The target is phosphohistidine phosphatase SixA from Arhodomonas aquaeolei.

Target sequence: MREVLVLRHAIAEDRDEAARLGVTDERRALTERGIRRMREVAAGLARVADPPARILHSPLRRAVETAELLAVVFPKARLVETRALAPGAGEAAVYEMLAQGEDGVAIVGHEPDLGEWLGSALGGRTGPAIPLKKAGSALVRFPGVPTPGRGGLRWLLPPRLARQLGET

Starting nanobody, numbered sequentially along the chain: EVQLVESGGGLVQAGGSLRLFCAASGFTSGGGYQAWLRQAPGKRREWVALILSFGRTYYADSVKDRFTISRDNAKNTVSLQMNSLKPEDTAIYFCARYPYGQPMLWGQGTQVTVSS

This is the structural model for those sequences.
Amino acid sequence: MREVLVLRHAIAEDRDEAARLGVTDERRALTERGIRRMREVAAGLARVADPPARILHSPLRRAVETAELLAVVFPKARLVETRALAPGAGEAAVYEMLAQGEDGVAIVGHEPDLGEWLGSALGGRTGPAIPLKKAGSALVRFPGVPTPGRGGLRWLLPPRLARQLGET
Amino acid sequence: EVQLVESGGGLVQAGGSLRLFCAASGFTSGGGYQAWLRQAPGKRREWVALILSFGRTYYADSVKDRFTISRDNAKNTVSLQMNSLKPEDTAIYFCARYPYGQPMLWGQGTQVTVSS
């Protein structure tokens, strides 16, 4: 069984405000609120997810910062940056990354890409997208190598509920 | 093999200051976060301060505004400035590094004792 923890990056600086300040979209950082809430989400995820061996993440700053905050509660996980999780890379690139290794993995990325990947994992080529809120997560379990249509959804967790789990 | 070595610990009176240093021996790739943790007798190891790869810093509520984490990438060092020390800050302090593609590395720790 191979588990994939799917996590959308946390709340980032507004796109228009970042542009006004001369910050590229790739360099938009998490907000102070986004960081605080992501720490709370990570605490909740630590109670319900087995520690992944790897945390794969998009190279965009908001995903890097989200993955680093997740790694605080999973200190044995290895951080791995990959363009497979960058916006527009396509679901096939994600499956290629997931085929590398046999251990549990977390992936940190963006909408709509993660929602499309999640739909593909559960329903195959025709699976409808299952969108995530910022800092929202899902756990998918595969019988073997992650393959479209072969995933079983263990849970889908909005950020508010993950934060409440960390409080207990 | 990469090793982390903490230094700068010792005995200090309440209200005093100490500066901890963490040096890496050997080569390691960059990336990931760097941190200080501590473990008081009979307690679990807890995060004290983090510095993320883009330079943002975070602190446990118990040390916020008293402790400052900083790094010097040219010297491959991380430090923790600890001001207004309290007896409850007594612990073994560990630095941690999270090199890309590798598990987290931990040092052996340095003792900080704050007398009342």

Every structure and every verdict on binding here comes from prediction, not measurement.

Q: The binder's F54, in CDR2, rests against the target's R27, R61 and V64. What does F54S do?

A: It is predicted to impair binding, so the starting design remains the reference, the best design so far. S54 hydrogen-bonds to target E65, while binder W47 and L50 lose contact with target V72. The new bond probably cannot replace the ring's packing.

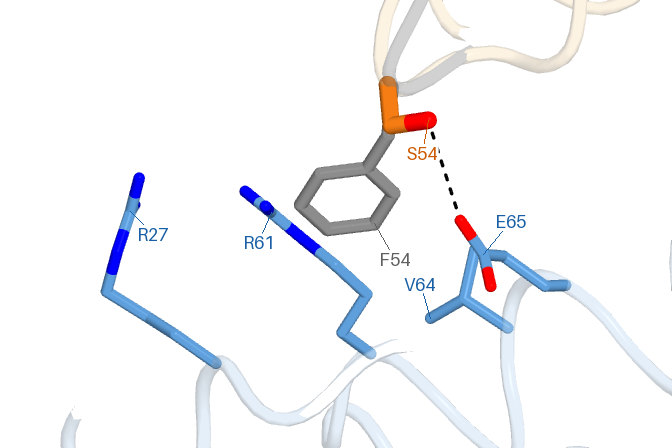
F54S, with the old side chain in gray, the new one in orange, and target R27, R61, V64 and E65 in blue. Each close-up shows one of several predicted models, with close polar atoms joined by dashes; the text follows the consensus of the predictions, so the two can differ.

Q: R56 in CDR2 forms a salt bridge with target E65, hydrogen-bonds to the backbone of target L30 and lies near the target's similarly charged R61. How does R56K fare?

A: Predicted binding is about the same, and the reference stands. K56 trades those contacts for packing on target I35, suggesting that arginine's polar bonds offer little net advantage.

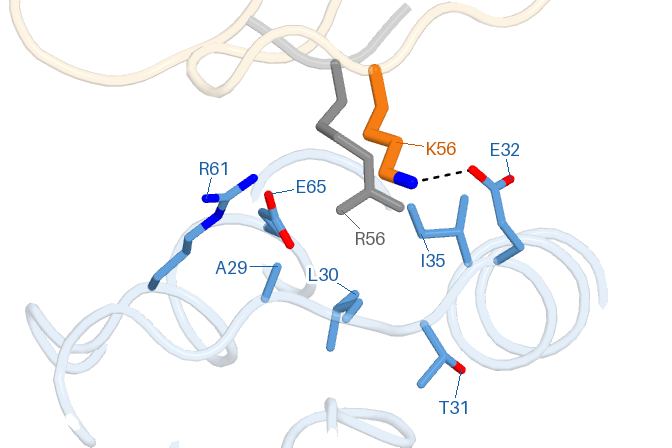
R56K beside target L30, I35, R61 and E65.

Q: What about R56N, which removes the charge from that spot near target R61 and E65?

A: This too leaves predicted binding essentially unchanged and is not kept. N56 touches target I35 and hydrogen-bonds to R61 and E65, while binder K64 gains a salt bridge with target E32. Position 56 apparently needs no positive charge.

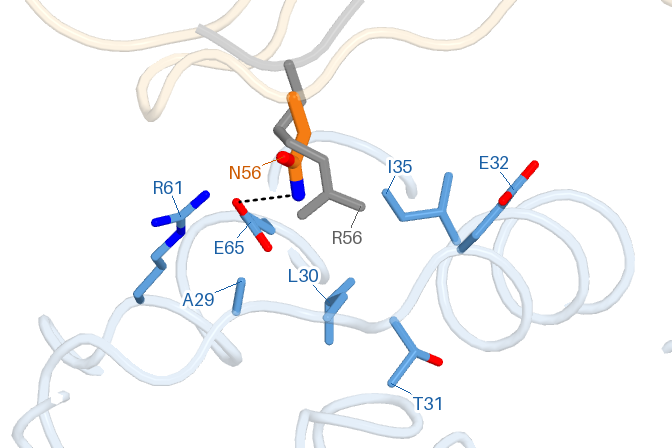
R56N with target E32, I35, R61 and E65.

Q: Y58 in CDR2 leans on target I35. What happens with Y58S?

A: The mutation is predicted to improve binding greatly, and it joins the reference. S58 hydrogen-bonds to target R39, as does the backbone of binder Y59. Removing the ring may let this stretch of the binder settle against the helix carrying R39.

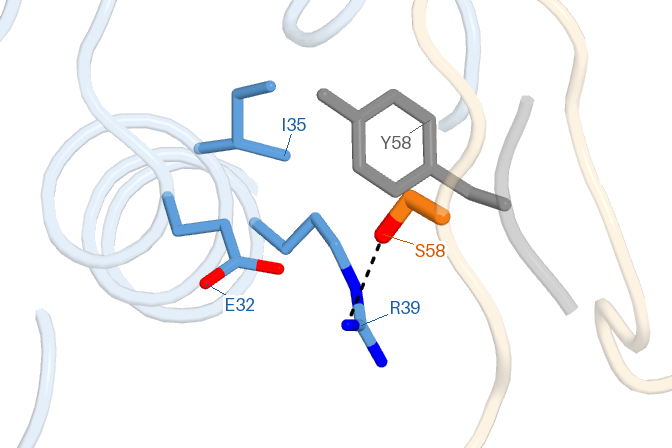
Y58S near target E32, I35 and R39.

Q: Binder Y59 now reaches target R39 through its backbone. Does Y59Q make a difference?

A: Hardly any to predicted binding, so tyrosine stays. Q59 keeps the bond, and binder L50 picks up target L69. A contact made by the backbone plausibly depends little on this side chain.

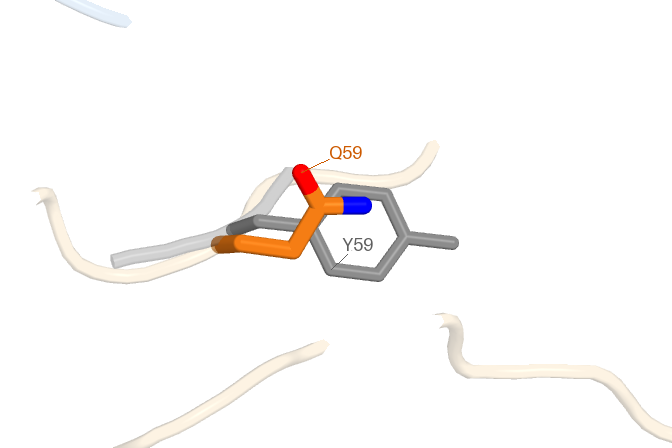
Y59Q, with no target residue close enough to be drawn.

Q: In the reference, binder R56 bonds to the target's L30 backbone, touches its I35 and sits near its R61. What comes of R56S?

A: Predicted binding holds level, and the reference is unchanged. S56 hydrogen-bonds to target R61. Relief from charge repulsion may offset the lost contacts.

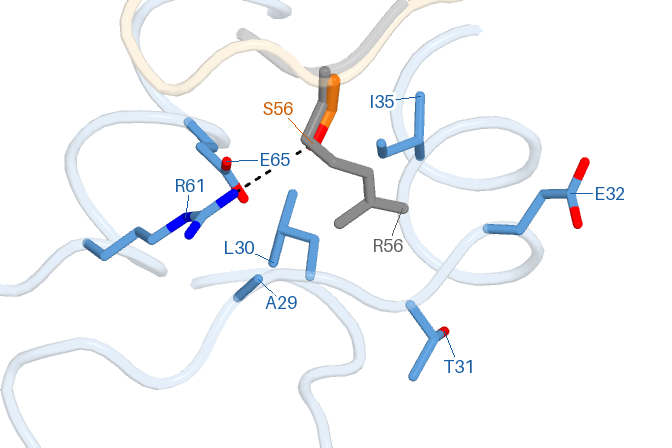
R56S alongside target L30, I35 and R61.

Q: With S58 in place, binder F54 lies against target R61 and V64. How does F54S fare in this setting?

A: Again it is predicted to impair binding and is dropped. S54 touches and hydrogen-bonds to target E65. The same result in both settings suggests that a broad nonpolar face suits the target's valine and arginine stem better than a hydroxyl does.

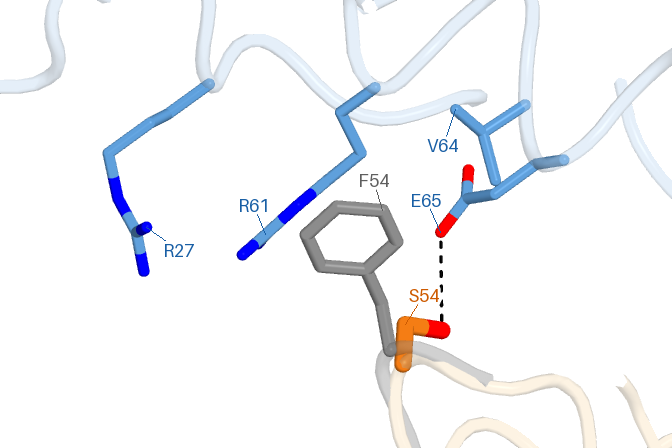
F54S among target R27, R61, V64 and E65.

Q: L52 in CDR2 nestles against E65 and L69 on a target helix. What does L52D bring?

A: It is predicted to impair binding severely, so leucine stays. The binder can no longer be placed reliably, leaving no contacts to interpret. A likely cause is the negative charge introduced beside target E65 and E68.

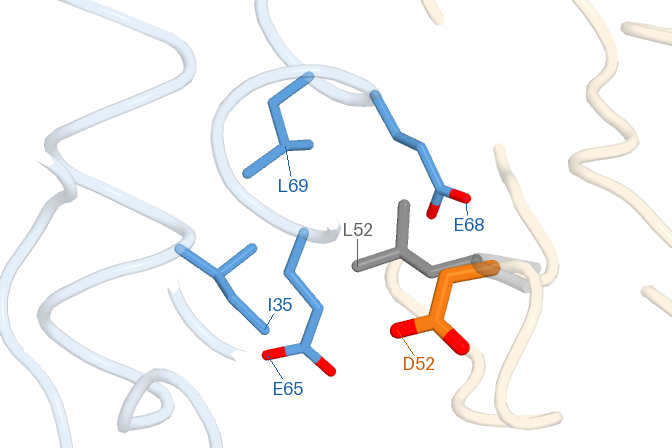
L52D with target I35, E65, E68 and L69.

Q: G101 in CDR3 makes a backbone-to-backbone hydrogen bond with target L79. What is the effect of G101I?

A: This mutation is predicted to impair binding and is set aside. The bond survives, so the contacts do not explain the result. Isoleucine branches close to the backbone and might strain the loop.

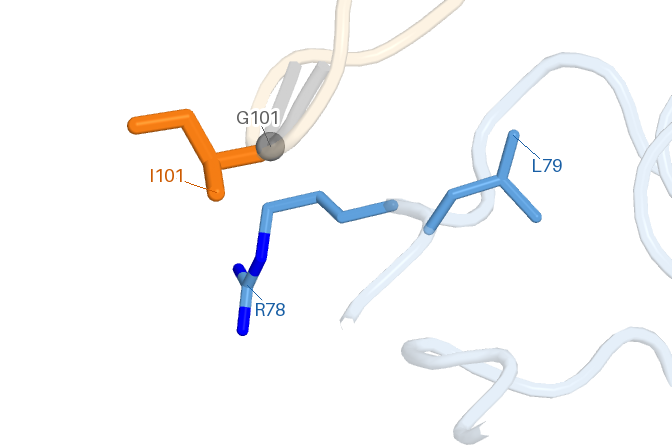
G101I next to target R78 and L79.

Q: L52I swaps in an isomer of the binder leucine that touches target E65 and L69. How does it compare?

A: The swap is predicted to impair binding sharply and is discarded. I52 touches target E65 and E68 but not L69, and binder Y98 loses a hydrogen bond to the target's F74 backbone. Being hydrophobic seems insufficient here, with leucine's shape probably needed to reach L69.

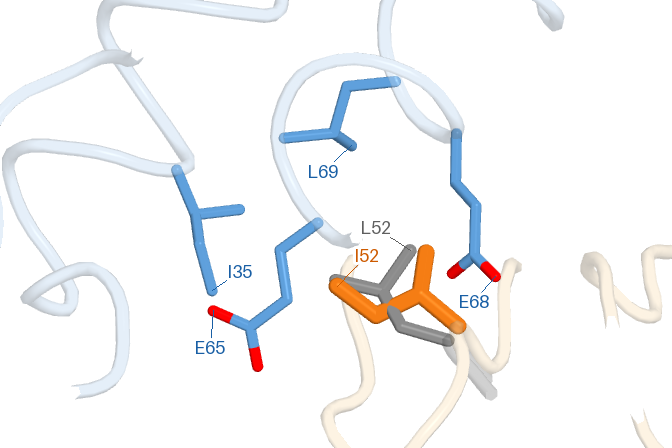
L52I facing target E65, E68 and L69.

Q: L50 in CDR2 sits against target V72. What follows from L50P?

A: Proline is predicted to impair binding, and the reference keeps leucine. P50 has no consistent contact with the target. Besides giving up hydrophobic packing, it may distort the strand leading into the loop.

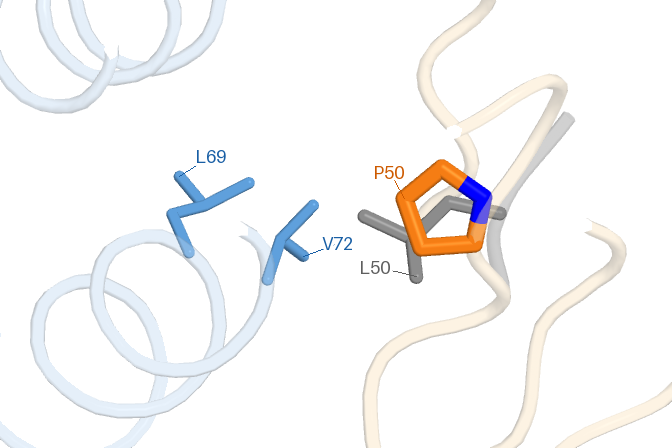
L50P near target L69 and V72.

Q: Y98 in CDR3 touches the target's A71, P75 and L79 and hydrogen-bonds to its backbone at F74 and A77. What does Y98Q do?

A: It is predicted to improve binding by a wide margin, so the reference becomes Y58S+Y98Q. Q98 retains only the A77 bond and the L79 packing. Contacts alone do not explain the gain, though a slimmer side chain may let the loop sit more comfortably.

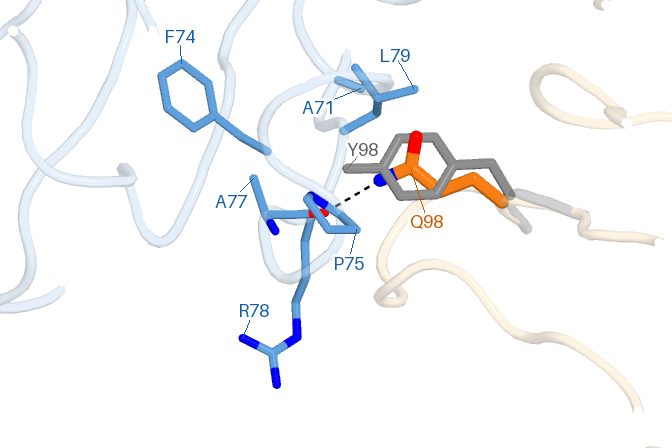
Y98Q with target A71, F74, P75, A77 and L79.

Q: Binder G101 still pairs with the backbone of target L79. How does G101D turn out?

A: There is no clear change in predicted binding, and glycine stays. D101 keeps the pairing and adds a backbone hydrogen bond to target R78, while binder W47 loses target V72. These changes may cancel.

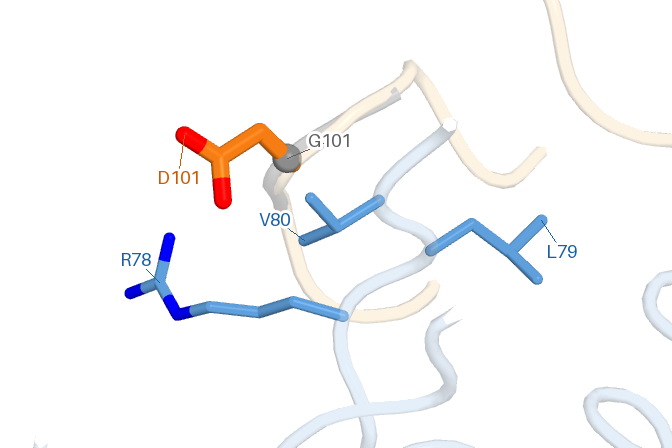
G101D beside target R78, L79 and V80.

Q: Binder R56 remains bonded to the target's L30 backbone, against its I35 and near its R61. What happens with R56Y?

A: Tyrosine is predicted to impair binding heavily and is not adopted. Y56 keeps only the I35 contact. Elsewhere, binder Y59 and M104 lose their hydrogen bonds to target R39 and P75, and binder P103 leaves target K76. Since lysine, asparagine and serine are tolerated in earlier trials, the bulky, rigid ring probably shifts the whole binder.

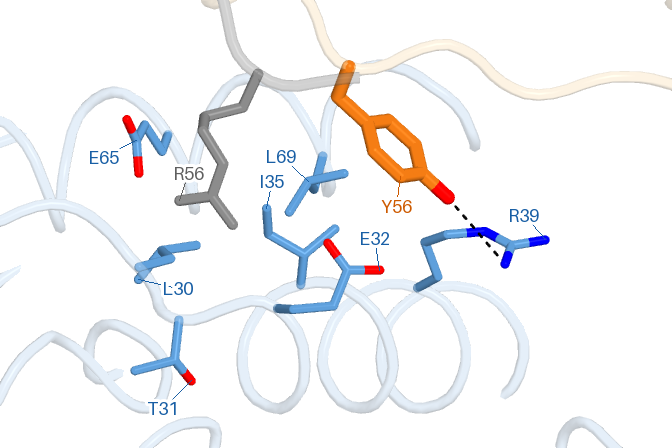
R56Y among target L30, I35, R39 and E65.

Q: What does G101L do at the binder glycine paired with target L79?

A: Predicted binding stays much the same, as does the reference. L101 preserves the backbone bond and touches target V80, while binder W47 loses target V72. Leucine and aspartate may fit because they branch farther out than isoleucine, although the isoleucine trial precedes Y98Q, which clouds the comparison.

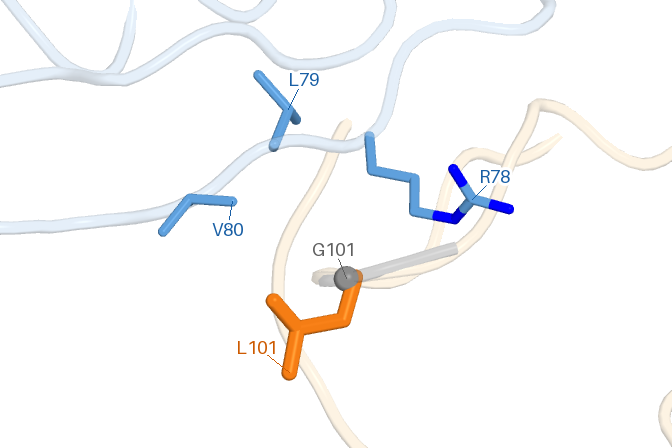
G101L alongside target R78, L79 and V80.

Q: G32 in CDR1 only grazes target E68. What does adding a methyl group with G32A do?

A: The trial is neutral for predicted binding, and the mutation is left out. A32 rests against E68, but so small a contact probably adds little.

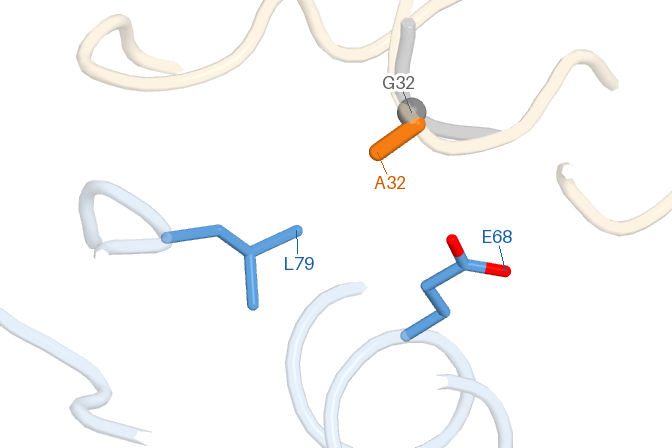
G32A near target E68 and L79.

Q: Binder Q98 hydrogen-bonds to the target's A77 backbone and touches its L79. How does Q98R compare?

A: Arginine is predicted to impair binding, so glutamine stays. R98 bonds to the target backbone at A71, F74, P75 and A77 and lies against A71, P75 and L79, while binder Y100 gains a bond to the target's E81 backbone. These richer contacts do not account for the loss. Like tyrosine, arginine may be too large here, and burying its charge could be costly.

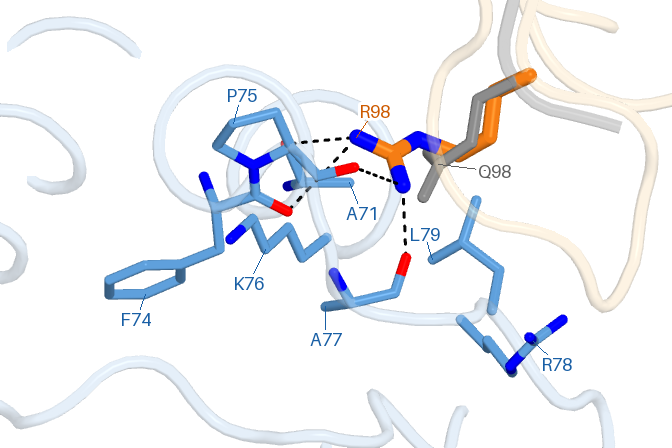
Q98R with target A71, F74, P75, A77 and L79.

The best design overall is Y58S+Y98Q. Its interface is modelled with confidence, and the pair of mutations is predicted to improve binding greatly over the start.

Final sequence: EVQLVESGGGLVQAGGSLRLFCAASGFTSGGGYQAWLRQAPGKRREWVALILSFGRTSYADSVKDRFTISRDNAKNTVSLQMNSLKPEDTAIYFCARQPYGQPMLWGQGTQVTVSS

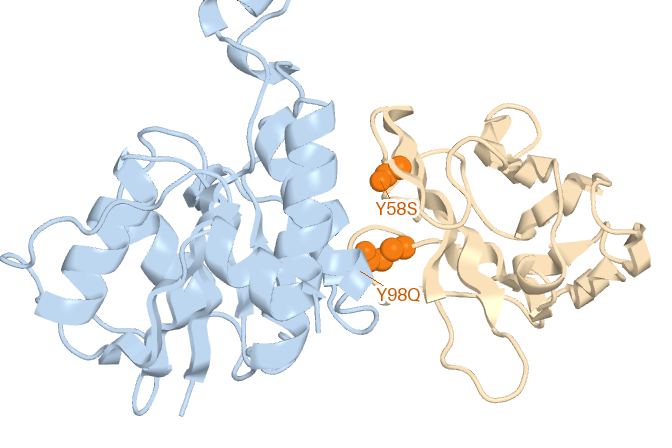
The whole final complex, with the target in pale blue, the binder in pale orange and the Y58S+Y98Q side chains as orange spheres.

Against SixA, the predictions favor a binder whose CDR2 fits the target's helices closely. That means leucine at 50 against target V72, leucine at 52 against target E65 and L69, and phenylalanine at 54 over target R61 and V64. A small, polar serine at 58 lets both that side chain and the backbone of 59 bond to target R39. Position 56 accepts flexible or small polar residues, with or without a positive charge. Binder Y33, W47, S53 and Y100 also make contacts, but no trial tests them.

In CDR3, the predictions favor glutamine at 98, bonded to the target's A77 backbone, and a residue at 101 that pairs easily with the backbone of target L79, for which glycine is enough. They argue against aspartate or isoleucine at binder position 52 and tyrosine at 56, 58 or 98, and less strongly against proline at 50, serine at 54, arginine at 98 and isoleucine at 101.